# Side-chain choices in a minibinder against GfsR

The target is GfsR, a probable HTH-type transcriptional regulator from Streptomyces halstedii.

Target sequence: MHGAAVTPPSTVSPTPVPTQSAPLSVALVSHRCPDPCEVTGFHSRRVHEPCEIRPSDDVVLFYGPRMGQELRRFSTEANGGLPPFAVLATCLDWDDVCLALDSGAIGYLLEIEDPDLLAAALHCISHGHTILAPQIAEHARVTSCPGGALRQTAAVARPDTSGSATGRTGDSSPSLALSPQEREIMTRLASGLSVREIAVEMRLAEKTVRNYLSHIYGKLGVRSRSQALLRWLGHPGGETAHH

Starting binder sequence: SPFSYSPFFAYDAENDGEVEKYIKKAEKSIDPLTSFHKLYFYLAESGKFPELKDKVKKLIKELQ

Predicted structure:
Amino acid sequence: MHGAAVTPPSTVSPTPVPTQSAPLSVALVSHRCPDPCEVTGFHSRRVHEPCEIRPSDDVVLFYGPRMGQELRRFSTEANGGLPPFAVLATCLDWDDVCLALDSGAIGYLLEIEDPDLLAAALHCISHGHTILAPQIAEHARVTSCPGGALRQTAAVARPDTSGSATGRTGDSSPSLALSPQEREIMTRLASGLSVREIAVEMRLAEKTVRNYLSHIYGKLGVRSRSQALLRWLGHPGGETAHH
Amino acid sequence: SPFSYSPFFAYDAENDGEVEKYIKKAEKSIDPLTSFHKLYFYLAESGKFPELKDKVKKLIKELQ
């Protein structure tokens, strides 16, 4: 049969293939991208379905307006073993930001035109760093202030588990419900450290840090690292800066 | 400086000496290549240290 060698065996070795030691491998998802190189300024591979993502891809980049629904679809059809997901948005839509971050994106970039900047951001994301456009962090802070805050971000302290320091006044916050260890993890995450870097700094296994994050998500009422960061940054007690 | 990406990397430099300290920390980190990319992003976004930005870009090339 002509082209009968079209179905190679799926016996892929469990041993990791050497990752790229040169250019970043970017899988680009977009509804209206005529040329991935024109979007990214470097070689990118356009994909349309989750099965086209390869283990050697460093990041999956969703480009365009309101790509959060497509990111959710990709996230739902695959779990574990996929590269980090990031959005390069062409317009700011807060429902889309929330959808993308709740679906597990750790990058949400807005209008980066410099290809060197984009490549640097994607490299960091590929190593597990969360990078969010500054407009997103500011919006989270504004919506959490007392005059316009979401009621859930002002969360009641948990007095039955907070220990004896009960003299707190004013709005309770999700960061106050966290244990000291959980707060240390969130402070480092907000400082841009990856799970691996956090694990090294706190002398924990990476699995242990991920377990802490899972508990933090439950306490903050979120499903993802990026959403946890938004809650942390939007909380009056969030630790984005020392003072 | 209001809302740069820098809050997620915890960089805040007022002079070249502070940037040089960040470079030395990146060299000694568990993942120097990624640390230099983080520093490059900060320097490129801030715009304040163009010569040190170029130095870091060169260091990245040497590690790749």
């Amino acid at each position: 049969m002509h082209g009968a060698a079209v179905t190679p065996p799926s016996t892929v070795s469990p041993t990791p293939v050497p990752t790229q030691s040169a250019p970043l491998s970017v899988a680009l998802v977009s509804h209206r991208c005529p040329d991935p190189c024109e979007v990214t300024g470097f070689h990118s591979r356009r994909v349309h379905e989750p099965c086209e993502i390869r283990p050697s891809d460093d990041v999956v980049l969703f480009y365009g307006p309101r790509m959060g629904q497509e990111l959710r679809r990709f996230s739902t059809e695959a779990n574990g073993g996929l590269p980090p997901f990031a959005v390069l948005a062409t317009c700011l839509d807060w429902d889309d930001v929330c959808l993308a971050l709740d679906s597990g994106a750790i990058g949400y970039l807005l209008e980066i035109e410099d290809p060197d900047l984009l490549a640097a951001a994607l490299h960091c994301i590929s190593h597990g760093h969360t990078i969010l456009a500054p407009q997103i962090a500011e919006h989270a802070r504004v919506t959490s202030c007392p005059g316009g805050a979401l009621r859930q971000t002002a969360a009641v302290a948990r007095p039955d588990t907070s220990g004896s320091a009960t003299g707190r006044t004013g709005d309770s916050s999700p960061s106050l419900a966290l244990s000291p260890q959980e707060r240390e993890i969130m402070t480092r995450l907000a400082s841009g450290l990856s799970v691996r870097e956090i694990a090294v700094e706190m002398r924990l296994a990476e699995k242990t840090v991920r377990n802490y994050l899972s508990h933090i998500y439950g306490k903050l009422g979120v499903r993802s690292r990026s959403q946890a960061l938004l809650r942390w940054l939007g909380h009056p007690g969030g630790e984005t800066a020392h003072h | 400086s209001p809302f740069s990406y820098s809050p997620f990397f915890a960089y805040d430099a007022e002079n070249d000496g502070e940037v040089e300290k960040y470079i030395k920390k990146a060299e000694k980190s568990i993942d120097p290549l990624t640390s230099f990319h983080k520093l490059y992003f900060y320097l490129a976004e801030s715009g304040k240290f163009p010569e040190l930005k170029d130095k870091v870009k060169k260091l990245i090339k040497e590690l790749q």

Every structure and effect on binding described here comes from computational prediction, not from measurement.

1. E14K+F36L+E45M ranks far better than the starting design and becomes the parent. Binder positions 14 and 36 make no lasting target contact before or after. In helix 3, E45 only grazes target L117, whereas M45 packs against target P134, a nonpolar surface that plausibly suits methionine better than a carboxylate. The binder also shifts, bringing its F8 and Y11 onto the same proline, so the gain cannot be assigned to one mutation.

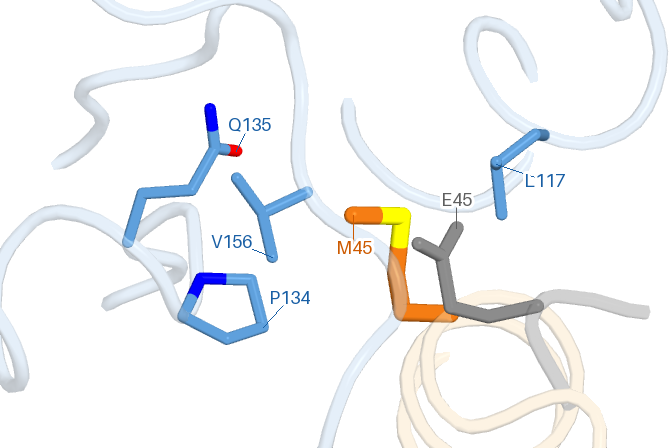
E45M near target L117, P134, Q135 and V156, with the old side chain gray, the new one orange and target residues blue. These views use one predicted model apiece and draw its polar contacts as dashes; the description keeps to bonds found in a majority of the models.

2. Y11R+Y40L is predicted to be severely damaging, and the parent stays. In binder helix 1, Y11 rests on target P134; R11 instead forms a salt bridge with target E138 but lies near the like charge of target R141. In helix 3, L40 loses the packing of Y40 against target D116. Losing either aromatic ring could account for the decline.

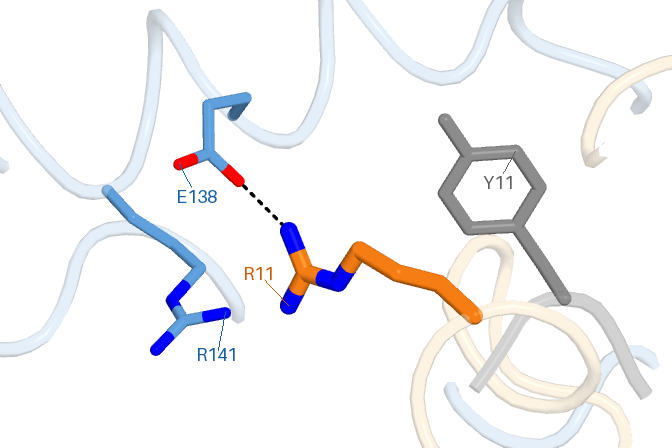
Y11R beside target E138 and R141, with the old binder overlaid on the new pose.

3. F3S+P7F+D12Y ranks level with the parent and is not kept. Near the binder's N terminus, S3 trades packing on target E201 for a hydrogen bond to target S191. F7 finds no steady partner, while Y12 hydrogen-bonds to target R141. The new polar contacts may be offset as binder L33 and T34 leave target H123.

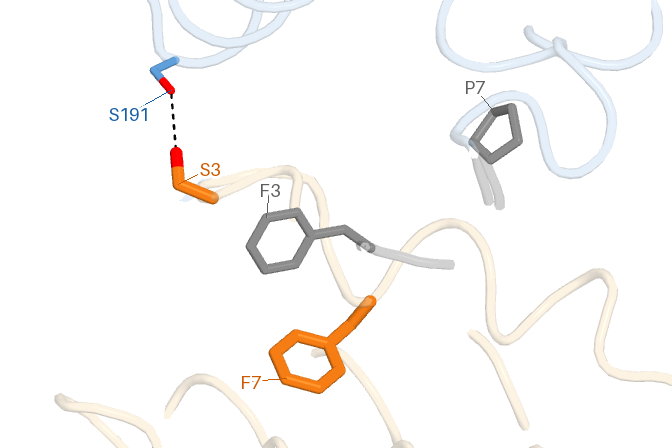
F3S and P7F with target S191, the old binder overlaid on the new pose.

4. With F3L+D12Y+K21E, predicted affinity decreases, and the parent stands. Binder Y12 again bonds to target R141, but the smaller L3 only brushes target E201, and binder F8 comes away from target P134 and A137. The lost packing may outweigh the hydrogen bond. Binder position 21 has no steady target contact, so any effect of its charge reversal is presumably indirect.

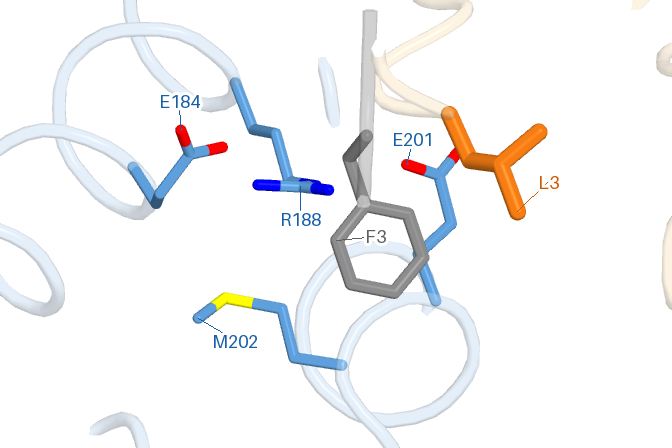
F3L near target E184, R188, E201 and M202.

5. T34V+F41Y+Q64A probably ranks worse and is set aside. Valine lacks the hydroxyl with which binder T34 can hydrogen-bond to target H123. Binder Y41 brings a hydroxyl into the nonpolar patch of target L117, A121 and I131 and no longer contacts target L109. At the binder's C terminus, A64 loosens the contact with target Q20. Each could carry a cost.

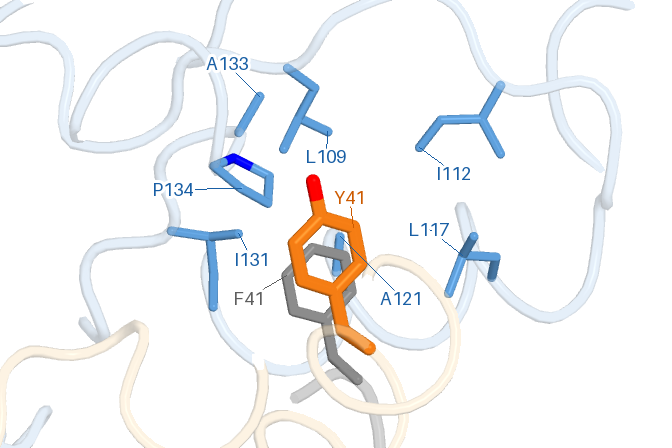
F41Y among target residues including L109, I112, L117, A121 and I131.

6. Predicted affinity is lower for D12Y+M45E, so the parent is retained. Binder Y12 hydrogen-bonds to target E138. E45 still lies against target P134, but binder F8 loses its contact there. A charge on this nonpolar surface is a likely liability, since a carboxylate gives up favorable contacts with water when it packs.

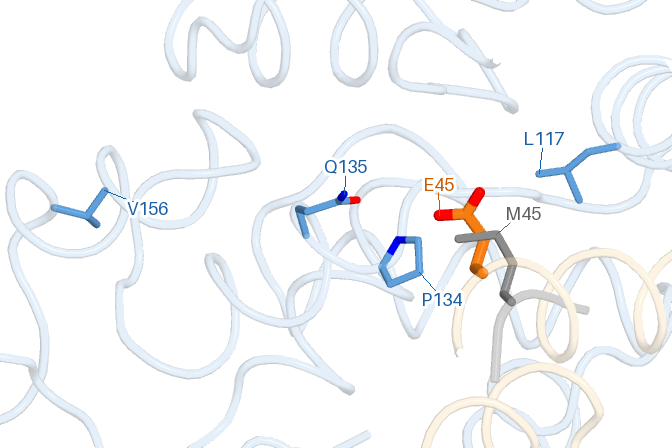
M45E near target L117, P134, Q135 and V156.

7. Y11K+M45V+S46L ranks far worse and is discarded. In the parent, binder Y11 and M45 both cover target P134, while S46 has no steady target contact. The candidate cannot be placed reliably on the target, so loss of that cover is only an inference from the parent's structure.

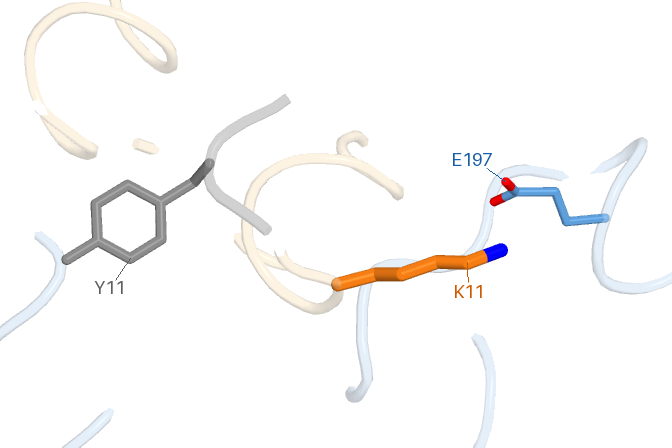
Y11K with target E197, the old binder overlaid on the new pose.

8. For P2S+K21E+M45E, predicted affinity decreases sharply, and the parent remains. Binder positions 2 and 21 have little or no target contact in either design. E45 only skims target L117 and P134, and binder F8 and Y11 both leave that proline. This again suggests that glutamate is a poor fit at position 45, though the other mutations may add to the loss.

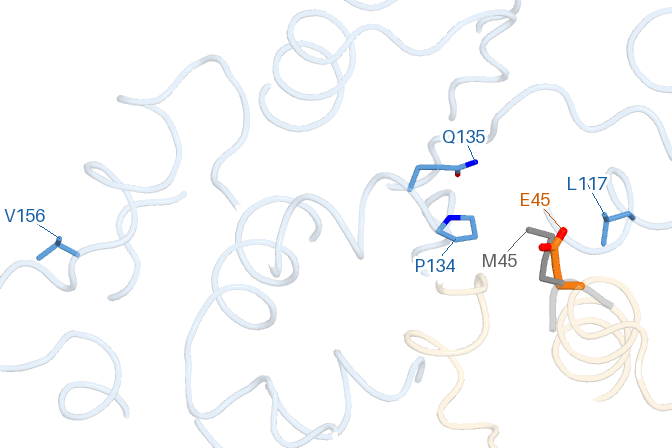
M45E in this candidate, with target L117, P134, Q135 and V156.

9. F3D+F8W+Y11I is predicted to be damaging and is not adopted. Binder D3 lies against target S191, and the large W8 ring reaches target A137, R141 and L233. However, I11 has no lasting contact, and binder Y42 loses its hydrogen bond to the backbone of target L132. Binder positions 8, 11 and 42 all give up target P134, a loss that the new contacts apparently do not repay.

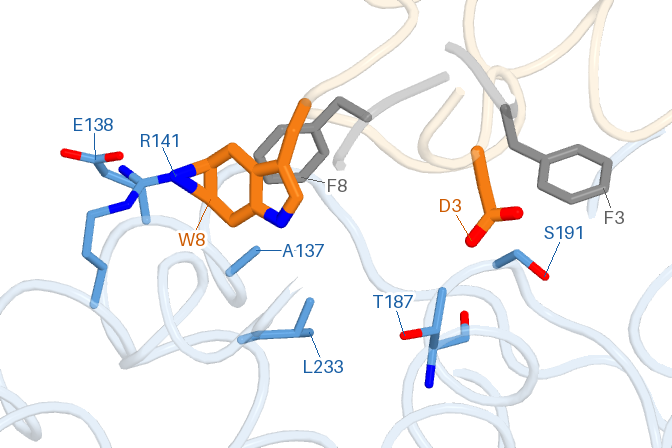
F8W and F3D with target A137, E138, R141, T187, S191 and L233, the old binder overlaid on the new pose.

10. D12Y+A44G ranks better and becomes the parent. Binder D12 has no steady partner, whereas the longer Y12 reaches from helix 1 to hydrogen-bond with target E138. G44 reduces packing on target L117, and binder T34 loses its bond to target H123. The tyrosine offers the visible gain, but earlier candidates carry it without improving, so glycine may also matter, perhaps by letting helix 3 settle differently.

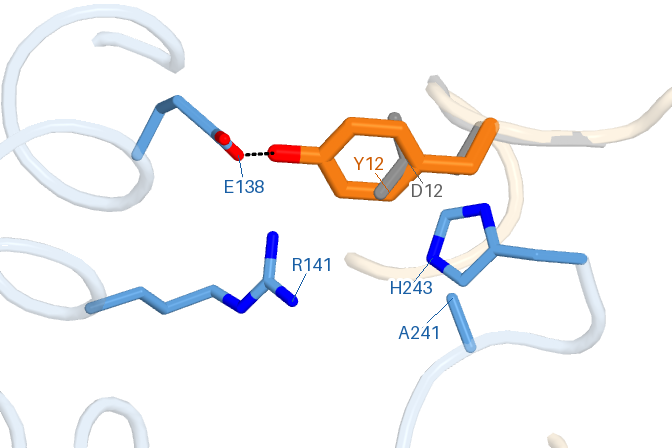
D12Y with target E138, R141, A241 and H243, the old binder overlaid on the new pose.

11. P2S+K14E is predicted to be tolerated, with no gain, and the parent is kept. Binder S2 gives up the proline's packing on target T187, and E14 only grazes target H243. Since position 14 returns to its starting residue without evident cost, E14K is unlikely to be the main source of the gain in candidate 1.

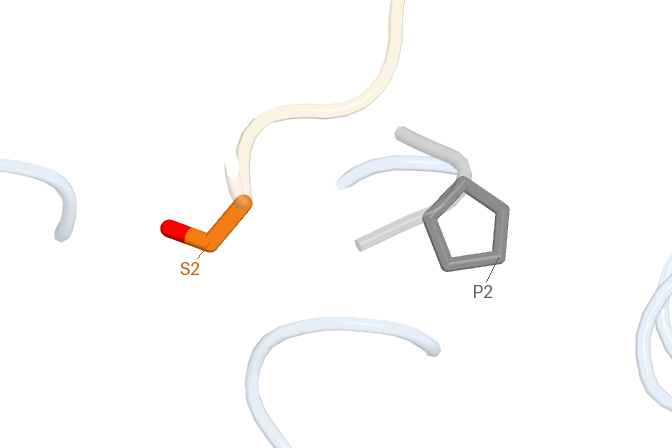
P2S, with the old binder overlaid on the new pose and no target residue near enough to draw.

12. P7L+Y40R ranks worse and is dropped. Binder L7 loses a marginal contact with target S191. R40 forms a salt bridge with target D116 and contacts target A120, but lacks the packing of Y40 on target L117. Pairing charges looks attractive, yet an exposed salt bridge may be worth less here than a ring against leucine.

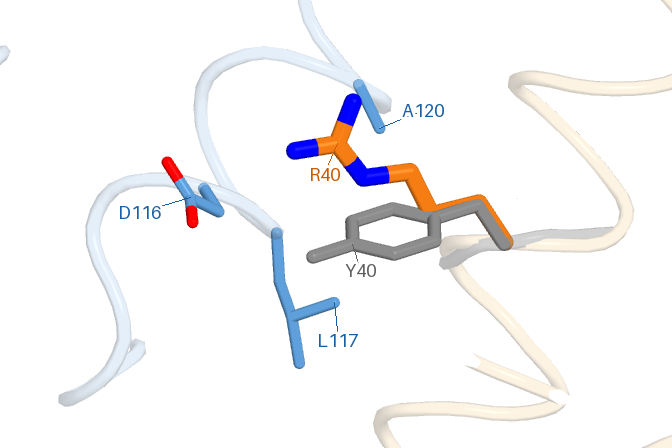
Y40R with target D116, L117 and A120, the old binder overlaid on the new pose.

13. F9S+K14Y leaves predicted affinity essentially unchanged and is not carried forward. Binder F9 only brushes target L233 in the parent, and neither S9 nor Y14 holds a steady contact. An aromatic ring seems to matter little where it has so little target surface to cover.

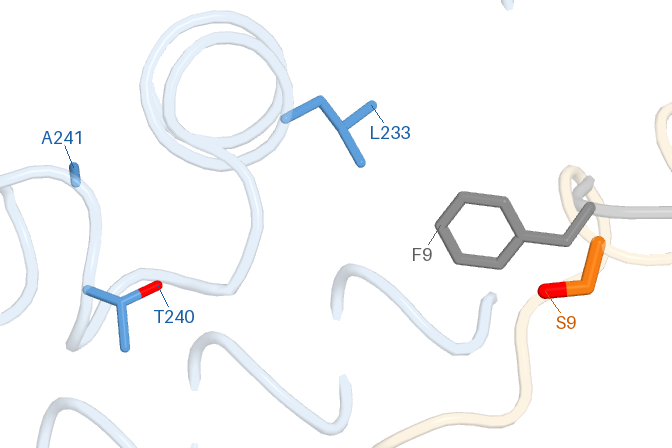
F9S near target L233, T240 and A241.

14. S1H+P2G+K53T ranks about the same, leaving the parent in place. Binder H1 lies against target E184, and G2 exchanges packing on target T187 for a backbone hydrogen bond to target R188. In helix 4, T53 loses a faint contact with target D114. The binder's N terminus changes partners from candidate to candidate, which suggests that it is a weak anchor.

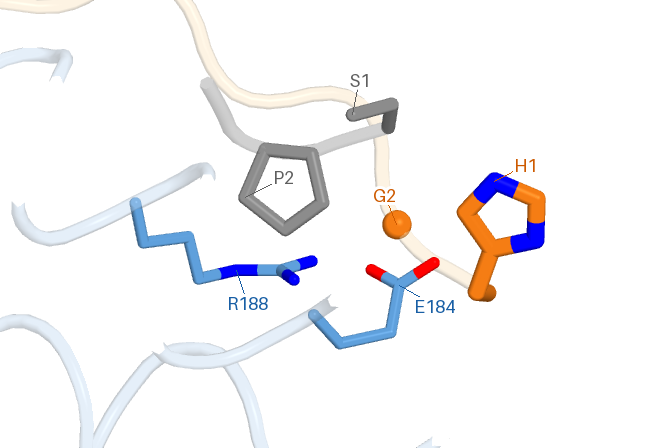
P2G and S1H with target E184 and R188, the old binder overlaid on the new pose.

15. P7Y+K38N+Y40F is predicted to be advantageous and becomes the parent. Where binder P7 hardly reaches target S191, Y7 packs against target P134 and A137 and hydrogen-bonds to target E138. F40 keeps a ring on target D116 and L117 and adds target A120. The shorter N38 retains only target C124, losing contacts that include a bond to the backbone of target T130, while binder Y42 gains target I131. Better aromatic packing is a reasonable explanation, although no mutation is tested alone.

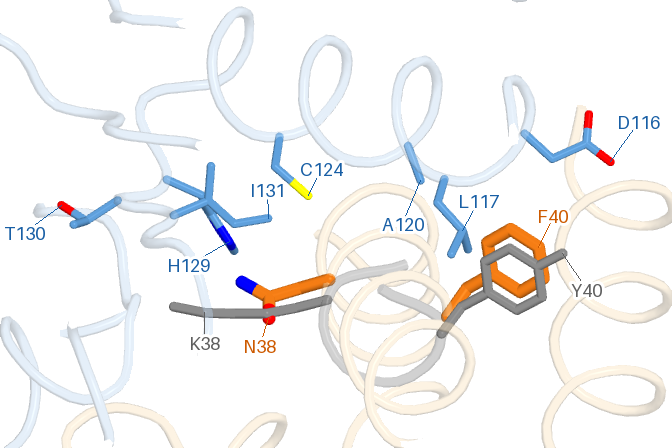
K38N and Y40F with target D116, L117, A120, C124, H129, T130 and I131.

16. F3T+I30Y is neutral in the prediction, and the parent stands. Binder position 3 moves from target A137 and L233 to target E184. In a binder loop, Y30 gains contacts that isoleucine lacks, with target R196, E197 and V200. Meanwhile binder Y7 leaves target P134, A137 and E138, so the gains and losses may cancel.

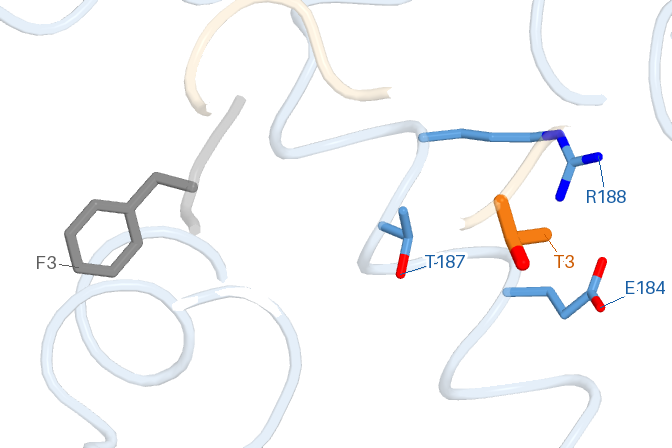
F3T with target E184, T187 and R188, the old binder overlaid on the new pose.

17. With P2S+Y7I+F41Q, predicted affinity is far lower, and the candidate is rejected. No reliable pose emerges, so only the parent's contacts offer clues. Isoleucine cannot make the side-chain hydrogen bond of binder Y7, and polar glutamine replaces the F41 ring that sits among target L109, I112, L117, A121 and I131. These are likelier causes than P2S, which also appears in the neutral candidate 11.

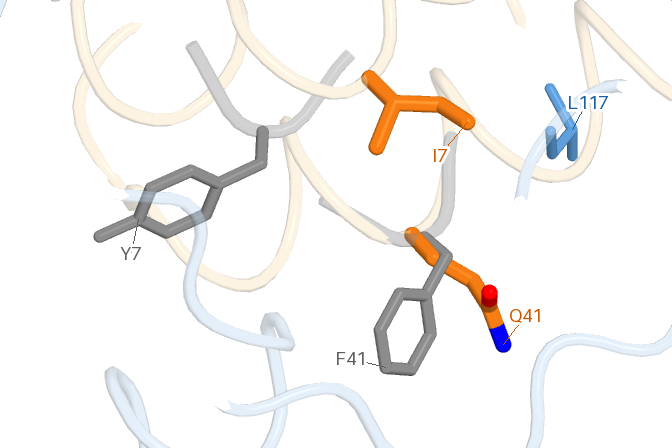
F41Q and Y7I with target L117, the old binder overlaid on the new pose.

The best design overall is candidate 15, which carries P7Y+D12Y+E14K+F36L+K38N+Y40F+A44G+E45M. It ranks far better than the start, and its interface is predicted with confidence.

Final binder sequence: SPFSYSYFFAYYAKNDGEVEKYIKKAEKSIDPLTSLHNLFFYLGMSGKFPELKDKVKKLIKELQ

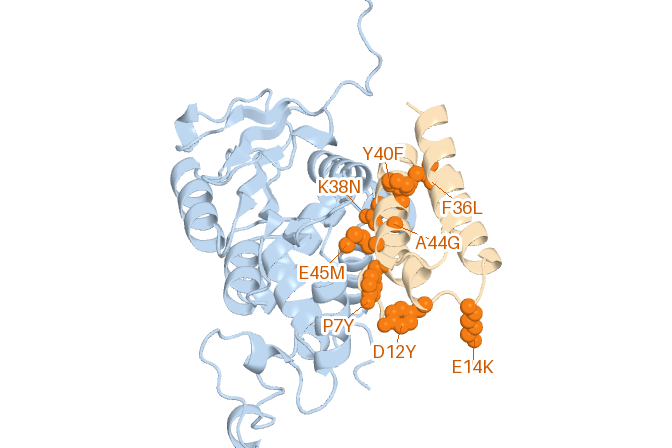
The final complex, with the target pale blue, the binder pale orange and side chains that differ from the start as orange spheres.

Against GfsR, the predictions favor a largely nonpolar face on binder helix 3, although each preference is inferred from combined mutations. F41 occupies the hydrophobic patch around target L117, A121 and I131, with an aromatic ring beside it at position 40. M45 spans target L117 and P134, and Y42 adds packing and a hydrogen bond to the backbone of target L132. Along the same helix, L33, T34 and H37 meet target H123, while K57 in helix 4 pairs with target D116.

On binder helix 1, the predictions favor tyrosines: Y7 and Y11 cover target P134, and Y7 and Y12 hydrogen-bond to target E138, with Y12 also reaching target R141. The changes to avoid are glutamate at binder position 45, loss of the ring at 11 or 40, and a more polar side chain at 41. Extra contacts from the binder's N terminus or position 30 bring no clear predicted benefit, and new salt bridges do not appear to make up for lost packing on target L117 and P134.